# Side-chain replacements in a minibinder against acylphosphatase-1

This site on acylphosphatase-1 poses a problem of mixed chemistry: aliphatic side chains lie among charged groups and exposed backbone, so a binder must cover nonpolar surface without stranding polar atoms.

Target sequence: MAEGNTLISVDYEIFGKVQGVFFRKHTQAEGKKLGLVGWVQNTDRGTVQGQLQGPISKVRHMQEWLETRGSPKSHIDKANFNNEKVILKLDYSDFQIVK

Starting minibinder, 86 residues: SDYKDEENDTPEEMEEMFSLAVEILTRQIRGGQVNRREIRQLAAVVEALFRFFARRGRAMGEYGVLRRLRERQRGLQRLVAAVLAQ

In silico complex, binder last:
């Protein structure tokens, strides 16, 4: 395995028209496609939040997707990323939707 | 889907990714989020990333990128050494 696969963990919160538009389903699908683990959840504030873990380059790709694409019917106003960490191992085995 | 693996990263992307890794670990260390054992292990992981990108930078003839990677790595090493000496 190439050593360029340093693992990071990033928390996120996405603002906009992101609930009721299948955002969580598409986020899970994109995360899985990129080989990332973590979770995604609707909040009581009308946002979508979660955590991403995986190779730094793939996490960066996912962050771009969360900032600029999202689900087909969504409209992303902004994305906040917090609690960035270099990690030694993944904390999850898949990418889950949390209710 | 196109993978951006070690063979496809541009010199600018390599530098950005390494700088991000160093910045993140620096914040973890300064924030007291990691103990001494974790600091050593995480620093070793980031050093491995340095060696990987340095090899790529040399192969590309991108010696400016290589110099900047080295400077960032040395800065991290100094921080780690200072913290572990306490």
């Amino acid at each position: 395995m190439a050593e360029g696969n340093t693992l990071i963990s990033v928390d996120y919160e996405i603002f906009g028209k992101v609930q009721g538009v299948f955002f969580r389903k598409h986020t899970q699908a994109e995360g899985k496609k990129l080989g990332l683990v973590g979770w995604v959840q609707n909040t009581d504030r009308g946002t979508v939040q979660g955590q991403l873990q995986g190779p730094i380059s793939k996490v960066r790709h996912m962050q771009e997707w969360l900032e600029t694409r999202g689900s087909p019917k969504s409209h992303i106003d902004k994305a906040n990323f917090n609690n960035e960490k270099v990690i030694l191992k993944l904390d999850y085995s898949d990418f889950q939707i949390v209710k | 889907s196109d993978y951006k693996d070690e063979e496809n990263d541009t010199p600018e992307e390599m530098e950005e990714m390494f700088s991000l890794a160093v910045e993140i670990l620096t914040r973890q260390i300064r924030g007291g989020q990691v103990n001494r054992r974790e600091i050593r292990q995480l620093a070793a992981v980031v050093e491995a990333l340095f060696r990987f990108f340095a090899r790529r930078g040399r192969a590309m003839g991108e010696y400016g990128v290589l110099r900047r990677l080295r400077e960032r790595q040395r800065g991290l090493q100094r921080l780690v050494a200072a913290v572990l000496a306490q």

All structures and binding effects here are computed, and none is measured. Each trial modifies the best design so far, called the reference. Replaced residues always belong to the binder.

## Trial 1: aspartate in place of Glu16, tyrosine in place of Phe52

The predicted interaction with the target suffers, and the starting design remains the reference. Glu16, in helix 1, has no stable contact, while Phe52, in helix 2, rests against target Glu3 and Gly4. The added hydroxyl may fit poorly there, but the pose is uncertain and neither replacement is isolated.

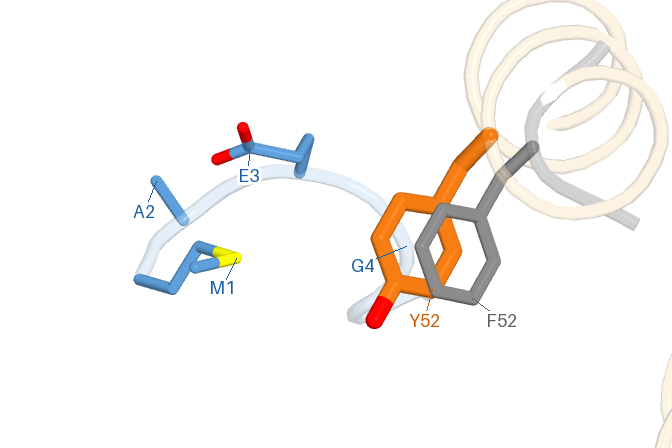
Tyrosine (orange) in place of Phe52 (gray), with target Met1 to Gly4 in blue. Here and below, any dashes link polar atoms that lie close in one sampled model; the text follows the consensus of the predictions, so the two can differ.

## Trial 2: phenylalanine in place of Leu42

This variant is expected to lose much of its affinity and is dropped. Leu42, in helix 2, nestles against target Val86, Ile87 and Leu88. Phenylalanine is also hydrophobic yet yields no reliable pose, suggesting that this patch selects for shape.

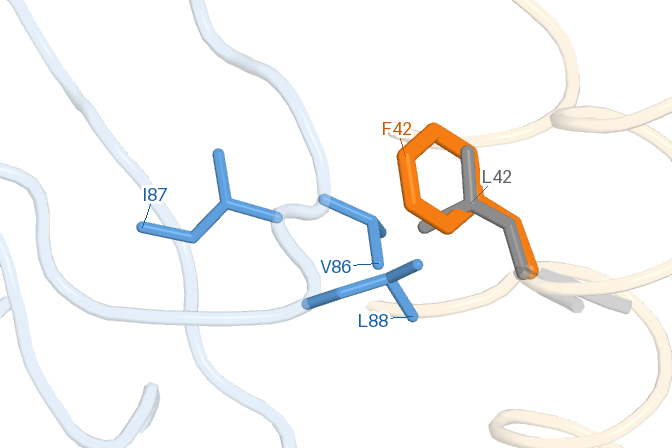
Phenylalanine in place of Leu42, with target Val86, Ile87 and Leu88.

## Trial 3: histidine in place of Lys4, threonine in place of Asn35

The prediction classes this pair as roughly affinity-neutral, so the reference stands. Either side chain at position 4 only grazes target Lys58, and position 35 stays unengaged, so these loop residues probably contribute little.

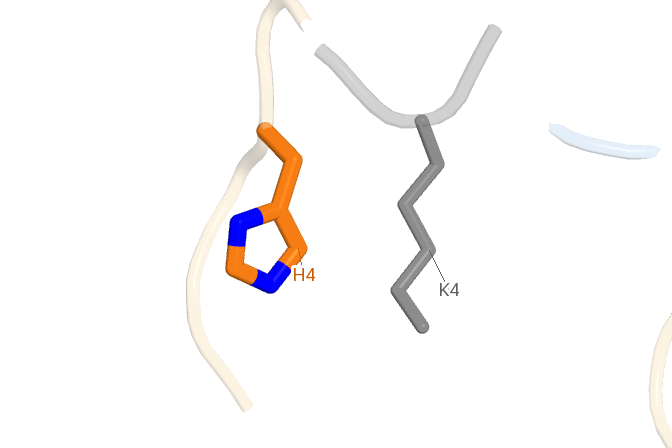
Histidine in place of Lys4, with the old binder overlaid on the new pose.

## Trial 4: glycine in place of Ile24

Modelling indicates a greatly weakened interface, and isoleucine stays. From helix 1, Ile24 contacts target Ile8, Glu84, Lys85 and Val86. The variant cannot be placed confidently; glycine probably leaves a central cavity and may also loosen the helix.

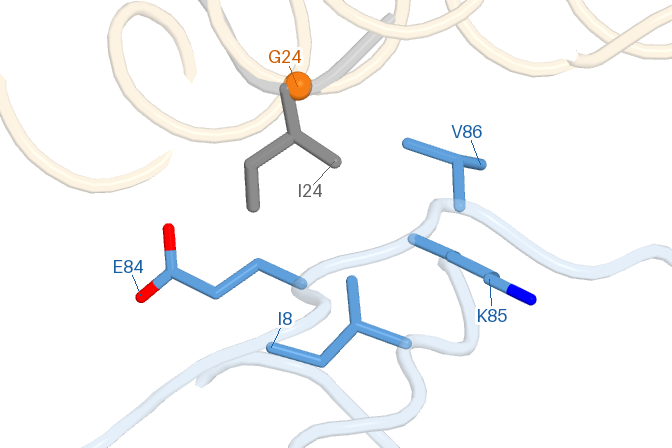
Glycine in place of Ile24, overlaid on the earlier pose, with target Ile8 and Glu84 to Val86.

## Trial 5: glutamate in place of Leu49

If the binder takes on this glutamate, its predicted engagement is enhanced, and the variant becomes the reference. Leu49, in helix 2, lies against target Gly4. Glutamate keeps that contact and also touches and hydrogen-bonds to target Thr6, which binder Ala21 now meets too. A polar tip appears to suit this loop better than hydrocarbon alone.

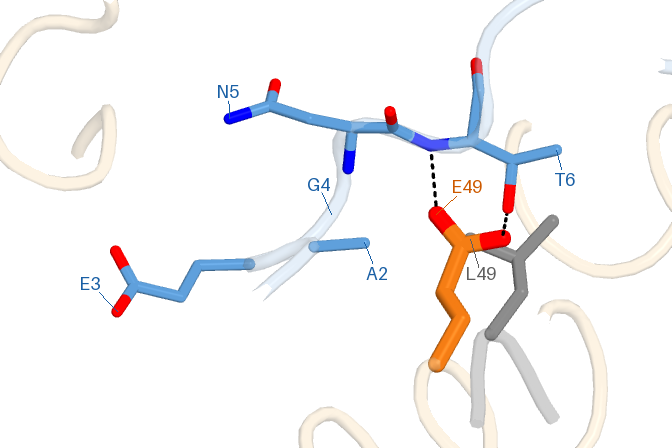
Glutamate in place of Leu49, with target Ala2 to Thr6.

## Trial 6: glutamate in place of Gln28

The computed interaction suffers badly, and glutamine is retained. Gln28, in helix 1, lies across target Lys85 and Val86 and hydrogen-bonds to the Val86 backbone. Glutamate gives no dependable pose. It has nearly the same shape but is charged and cannot donate a hydrogen bond, which may explain the loss.

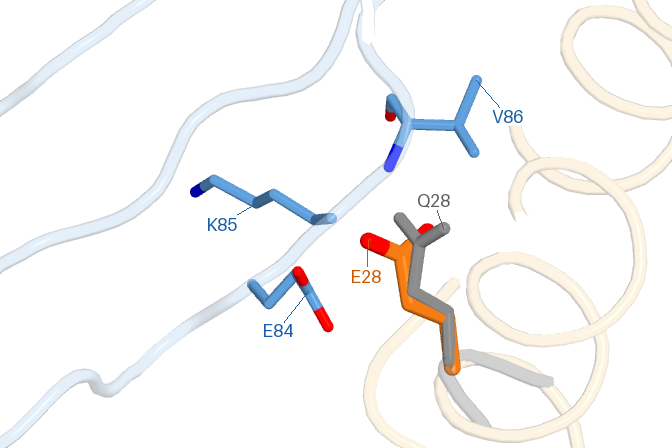
Glutamate in place of Gln28, overlaid on the earlier pose, with target Glu84 to Val86.

## Trial 7: alanine in place of Glu7, valine in place of Phe52

The variant is predicted to lose affinity sharply and is set aside. Loop residue Glu7 forms a salt bridge with target Lys58, and Phe52 covers target Glu3 and Gly4. Alanine cannot pair with lysine and valine has less reach, but the pose is unresolved and their effects are not separated.

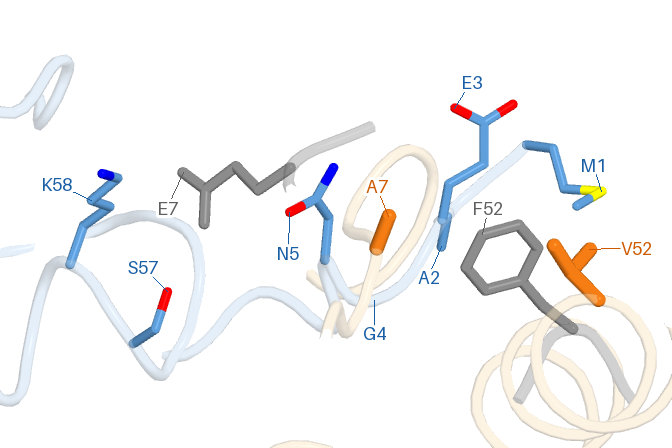
Alanine in place of Glu7 and valine in place of Phe52, overlaid on the earlier pose, with target Glu3, Gly4 and Lys58.

## Trial 8: asparagine in place of Asp2

The computed classification is about affinity-neutral, leaving the reference unchanged. Neither residue at this loop position holds a target contact, so its charge seems to matter little.

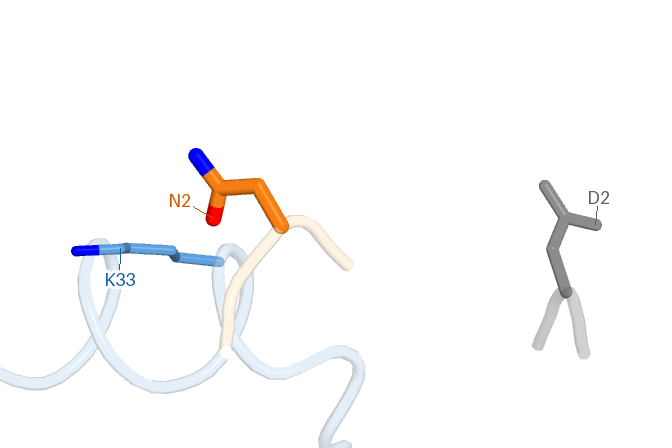
Asparagine in place of Asp2, with the old binder overlaid on the new pose and target Lys33 drawn.

## Trial 9: tryptophan in place of Gln28, isoleucine in place of Val45

The model has this pair severely weakening the interface, and neither is kept. Gln28 bonds to the backbone of target Val86, whereas Val45, in helix 2, just brushes target Leu88. No credible pose emerges. Tryptophan may disrupt the backbone bond, and either larger residue could crowd the interface.

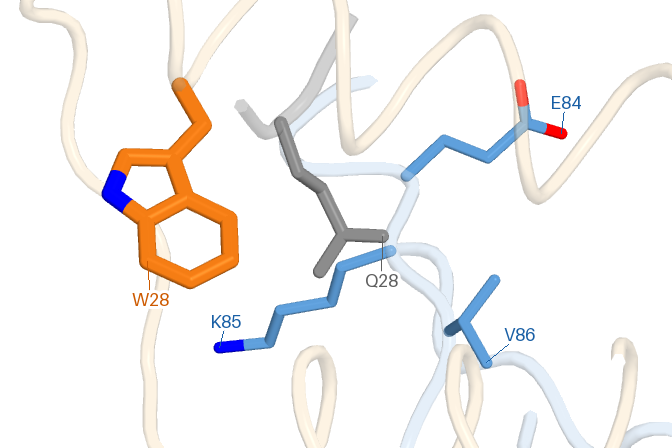
Tryptophan in place of Gln28, overlaid on the earlier pose, with target Glu84 to Val86.

## Trial 10: valine in place of Met17, glutamate in place of Gln41

With these replacements, engagement is expected to be strongly impaired, so the reference holds. Met17, in helix 1, meets target Ser57, and Gln41, in helix 2, meets target Leu88. The variant's placement is uncertain; a charge beside leucine may be costly, though valine could also contribute.

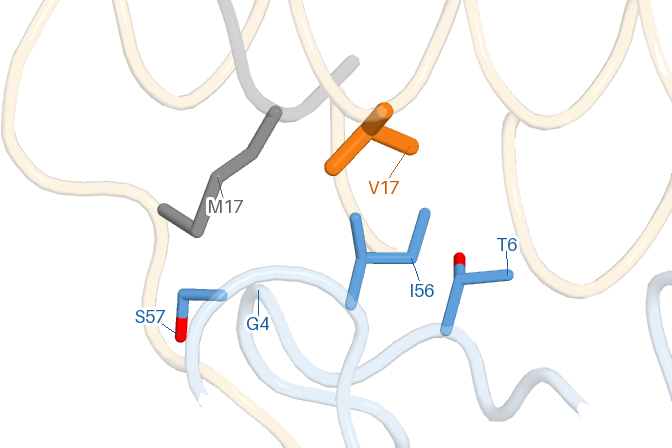
Valine in place of Met17, overlaid on the earlier pose, with target Ile56 and Ser57.

## Trial 11: arginine in place of Met17

The predicted interaction is essentially unaffected, and the reference keeps methionine. Arginine preserves the contact with target Ser57, plausibly because its long, flexible stem substitutes for that of methionine.

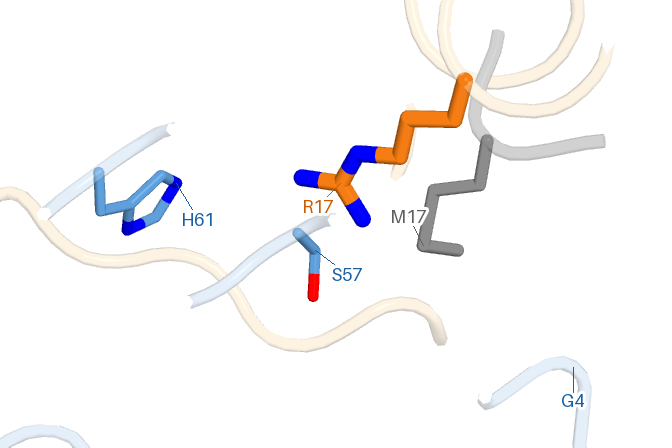
Arginine in place of Met17, with target Gly4, Ser57 and His61.

## Trial 12: threonine in place of Gln41

This variant is expected to lose affinity and is not adopted. Both residues contact target Leu88, so the contacts do not explain the loss. Threonine's lower helix propensity is one possibility.

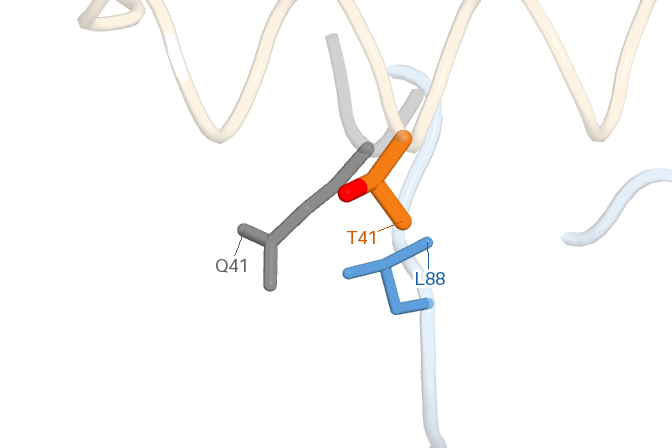
Threonine in place of Gln41, with target Leu88.

## Trial 13: lysine in place of Glu49, valine in place of Phe52

The prediction classes this pair as strongly affinity-reducing, and it is discarded. Glu49 hydrogen-bonds to target Thr6, while Phe52 lies on target Glu3 and Gly4. Lysine's side chain cannot accept hydrogen bonds, a plausible cause, but the pose is unreliable and valine may share responsibility.

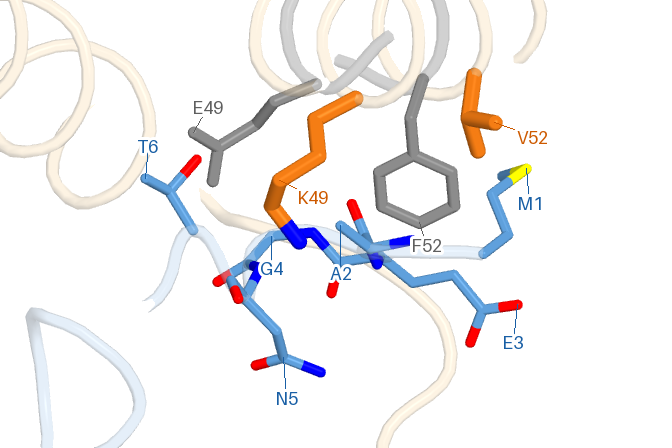
Lysine in place of Glu49 and valine in place of Phe52, overlaid on the earlier pose, with target Met1 to Thr6.

## Trial 14: aspartate in place of Glu7, tyrosine in place of Arg27

Modelling points to a far weaker interface, so both original residues stay. Glu7 pairs with target Lys58, and Arg27, in helix 1, with target Glu84. Aspartate shortens one salt-bridge partner and tyrosine removes the other's charge. Either could explain why no convincing pose forms.

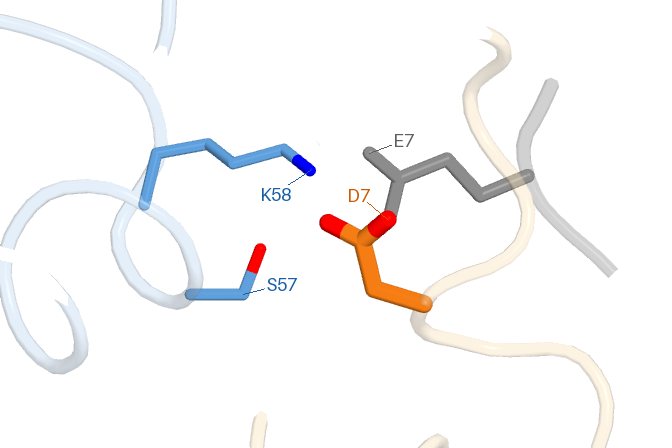
Aspartate in place of Glu7, overlaid on the earlier pose, with target Ser57 and Lys58.

## Trial 15: threonine in place of Tyr3

If the binder carries this threonine, its computed engagement improves, making a new reference. Loop residue Tyr3 touches target Lys58 in the starting design but has no lasting contact by this stage. Threonine has none either, so the contacts leave the gain unexplained.

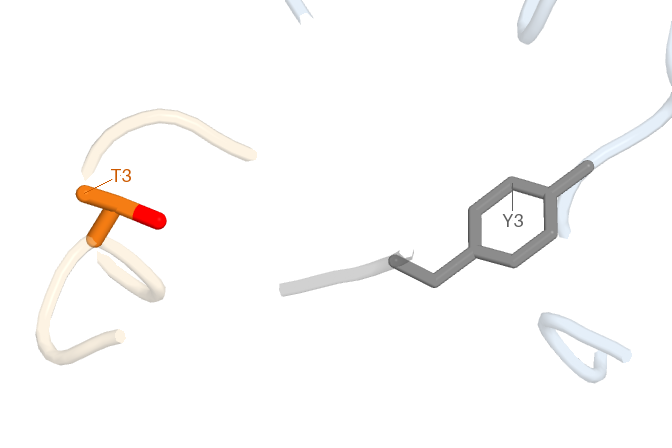
Threonine in place of Tyr3, with the old binder overlaid on the new pose.

## Trial 16: threonine in place of Met17, glutamine in place of Glu49

The predicted interaction benefits, and both replacements are carried forward. Position 17 shifts its contact from target Ser57 to Ile56. Glutamine packs less against target Asn5 and Thr6 but keeps glutamate's hydrogen bonding to the Thr6 side chain and backbone, and extends it to the Gly4 backbone. An amide both donates and accepts, which may suit this loop, although neither replacement can be credited alone.

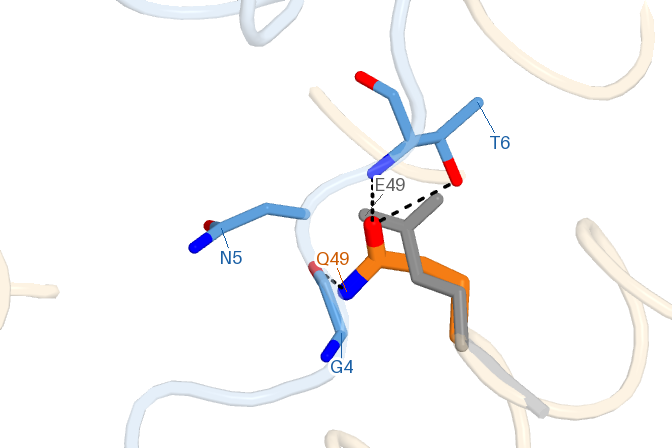
Glutamine in place of Glu49, with target Gly4, Asn5 and Thr6.

## Trial 17: asparagine in place of Asp2, valine in place of Phe52

The variant is predicted to gain affinity and becomes the reference. Position 2 remains unengaged, and valine gives up the ring's contacts with target Glu3 and Gly4, so contacts do not account for the gain. Asparagine's neutrality in trial 8 hints at valine, but the background has since changed. The result also cautions against blaming valine for trials 7 and 13.

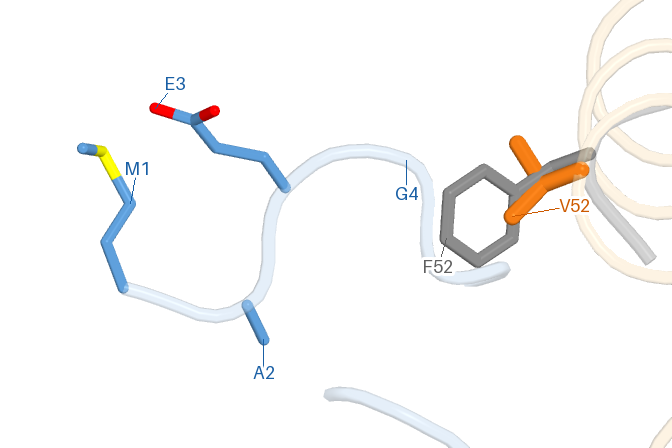
Valine in place of Phe52, with target Met1 to Gly4.

## Trial 18: isoleucine in place of both Thr17 and Val45

The computed classification is strongly affinity-reducing, and the reference stands. The binder adopts a different pose: position 17 moves from target Ile56 to Val86 and Leu88, and position 45 from target Thr6 to Glu84 and Lys85. Extra bulk at either position may prevent the original fit.

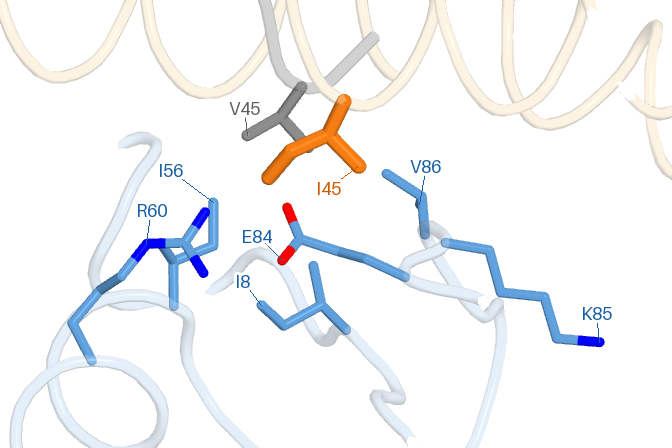
Isoleucine in place of Val45, with the old binder overlaid on the new pose and target Ile8, Ile56, Glu84 and Lys85 drawn.

## The final design

The best design is that of trial 17: SNTKDEENDTPEEMEETFSLAVEILTRQIRGGQVNRREIRQLAAVVEAQFRVFARRGRAMGEYGVLRRLRERQRGLQRLVAAVLAQ

It carries Asn2, Thr3, Thr17, Gln49 and Val52, has a confidently modelled interface, and is predicted to bind far better than the start.

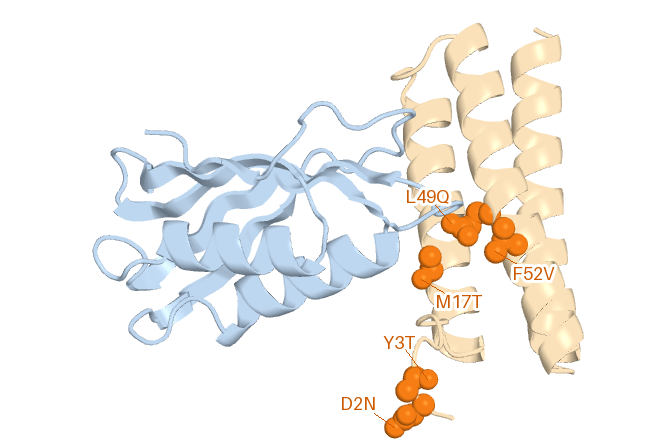
The final complex, with the target pale blue, the binder pale orange and side chains that differ from the start as orange spheres.

## What the target wants from a binder

The predictions favor aliphatic side chains, binder Ile24 and Leu42, against target Ile8 and the Glu84 to Leu88 loop. Neutral amides are preferred alongside them, with binder Gln28 bonding to the target Val86 backbone and Gln41 lying against target Leu88. Binder Arg27 pairs with target Glu84, and binder Leu20 covers target Ile56 and Arg60, although neither is tested alone.

At target Gly4 and Thr6, the predictions favor a hydrogen-bonding side chain at binder position 49, best as glutamine together with threonine at 17. Position 17 also tolerates arginine, and position 52 needs no aromatic ring in the final background.

Single replacements argue against glycine at binder position 24, glutamate at 28, threonine at 41 and phenylalanine at 42. Paired replacements argue, less firmly, against enlarging Gln28 or Val45, placing lysine at 49, or disturbing the salt bridges of Glu7 and Arg27.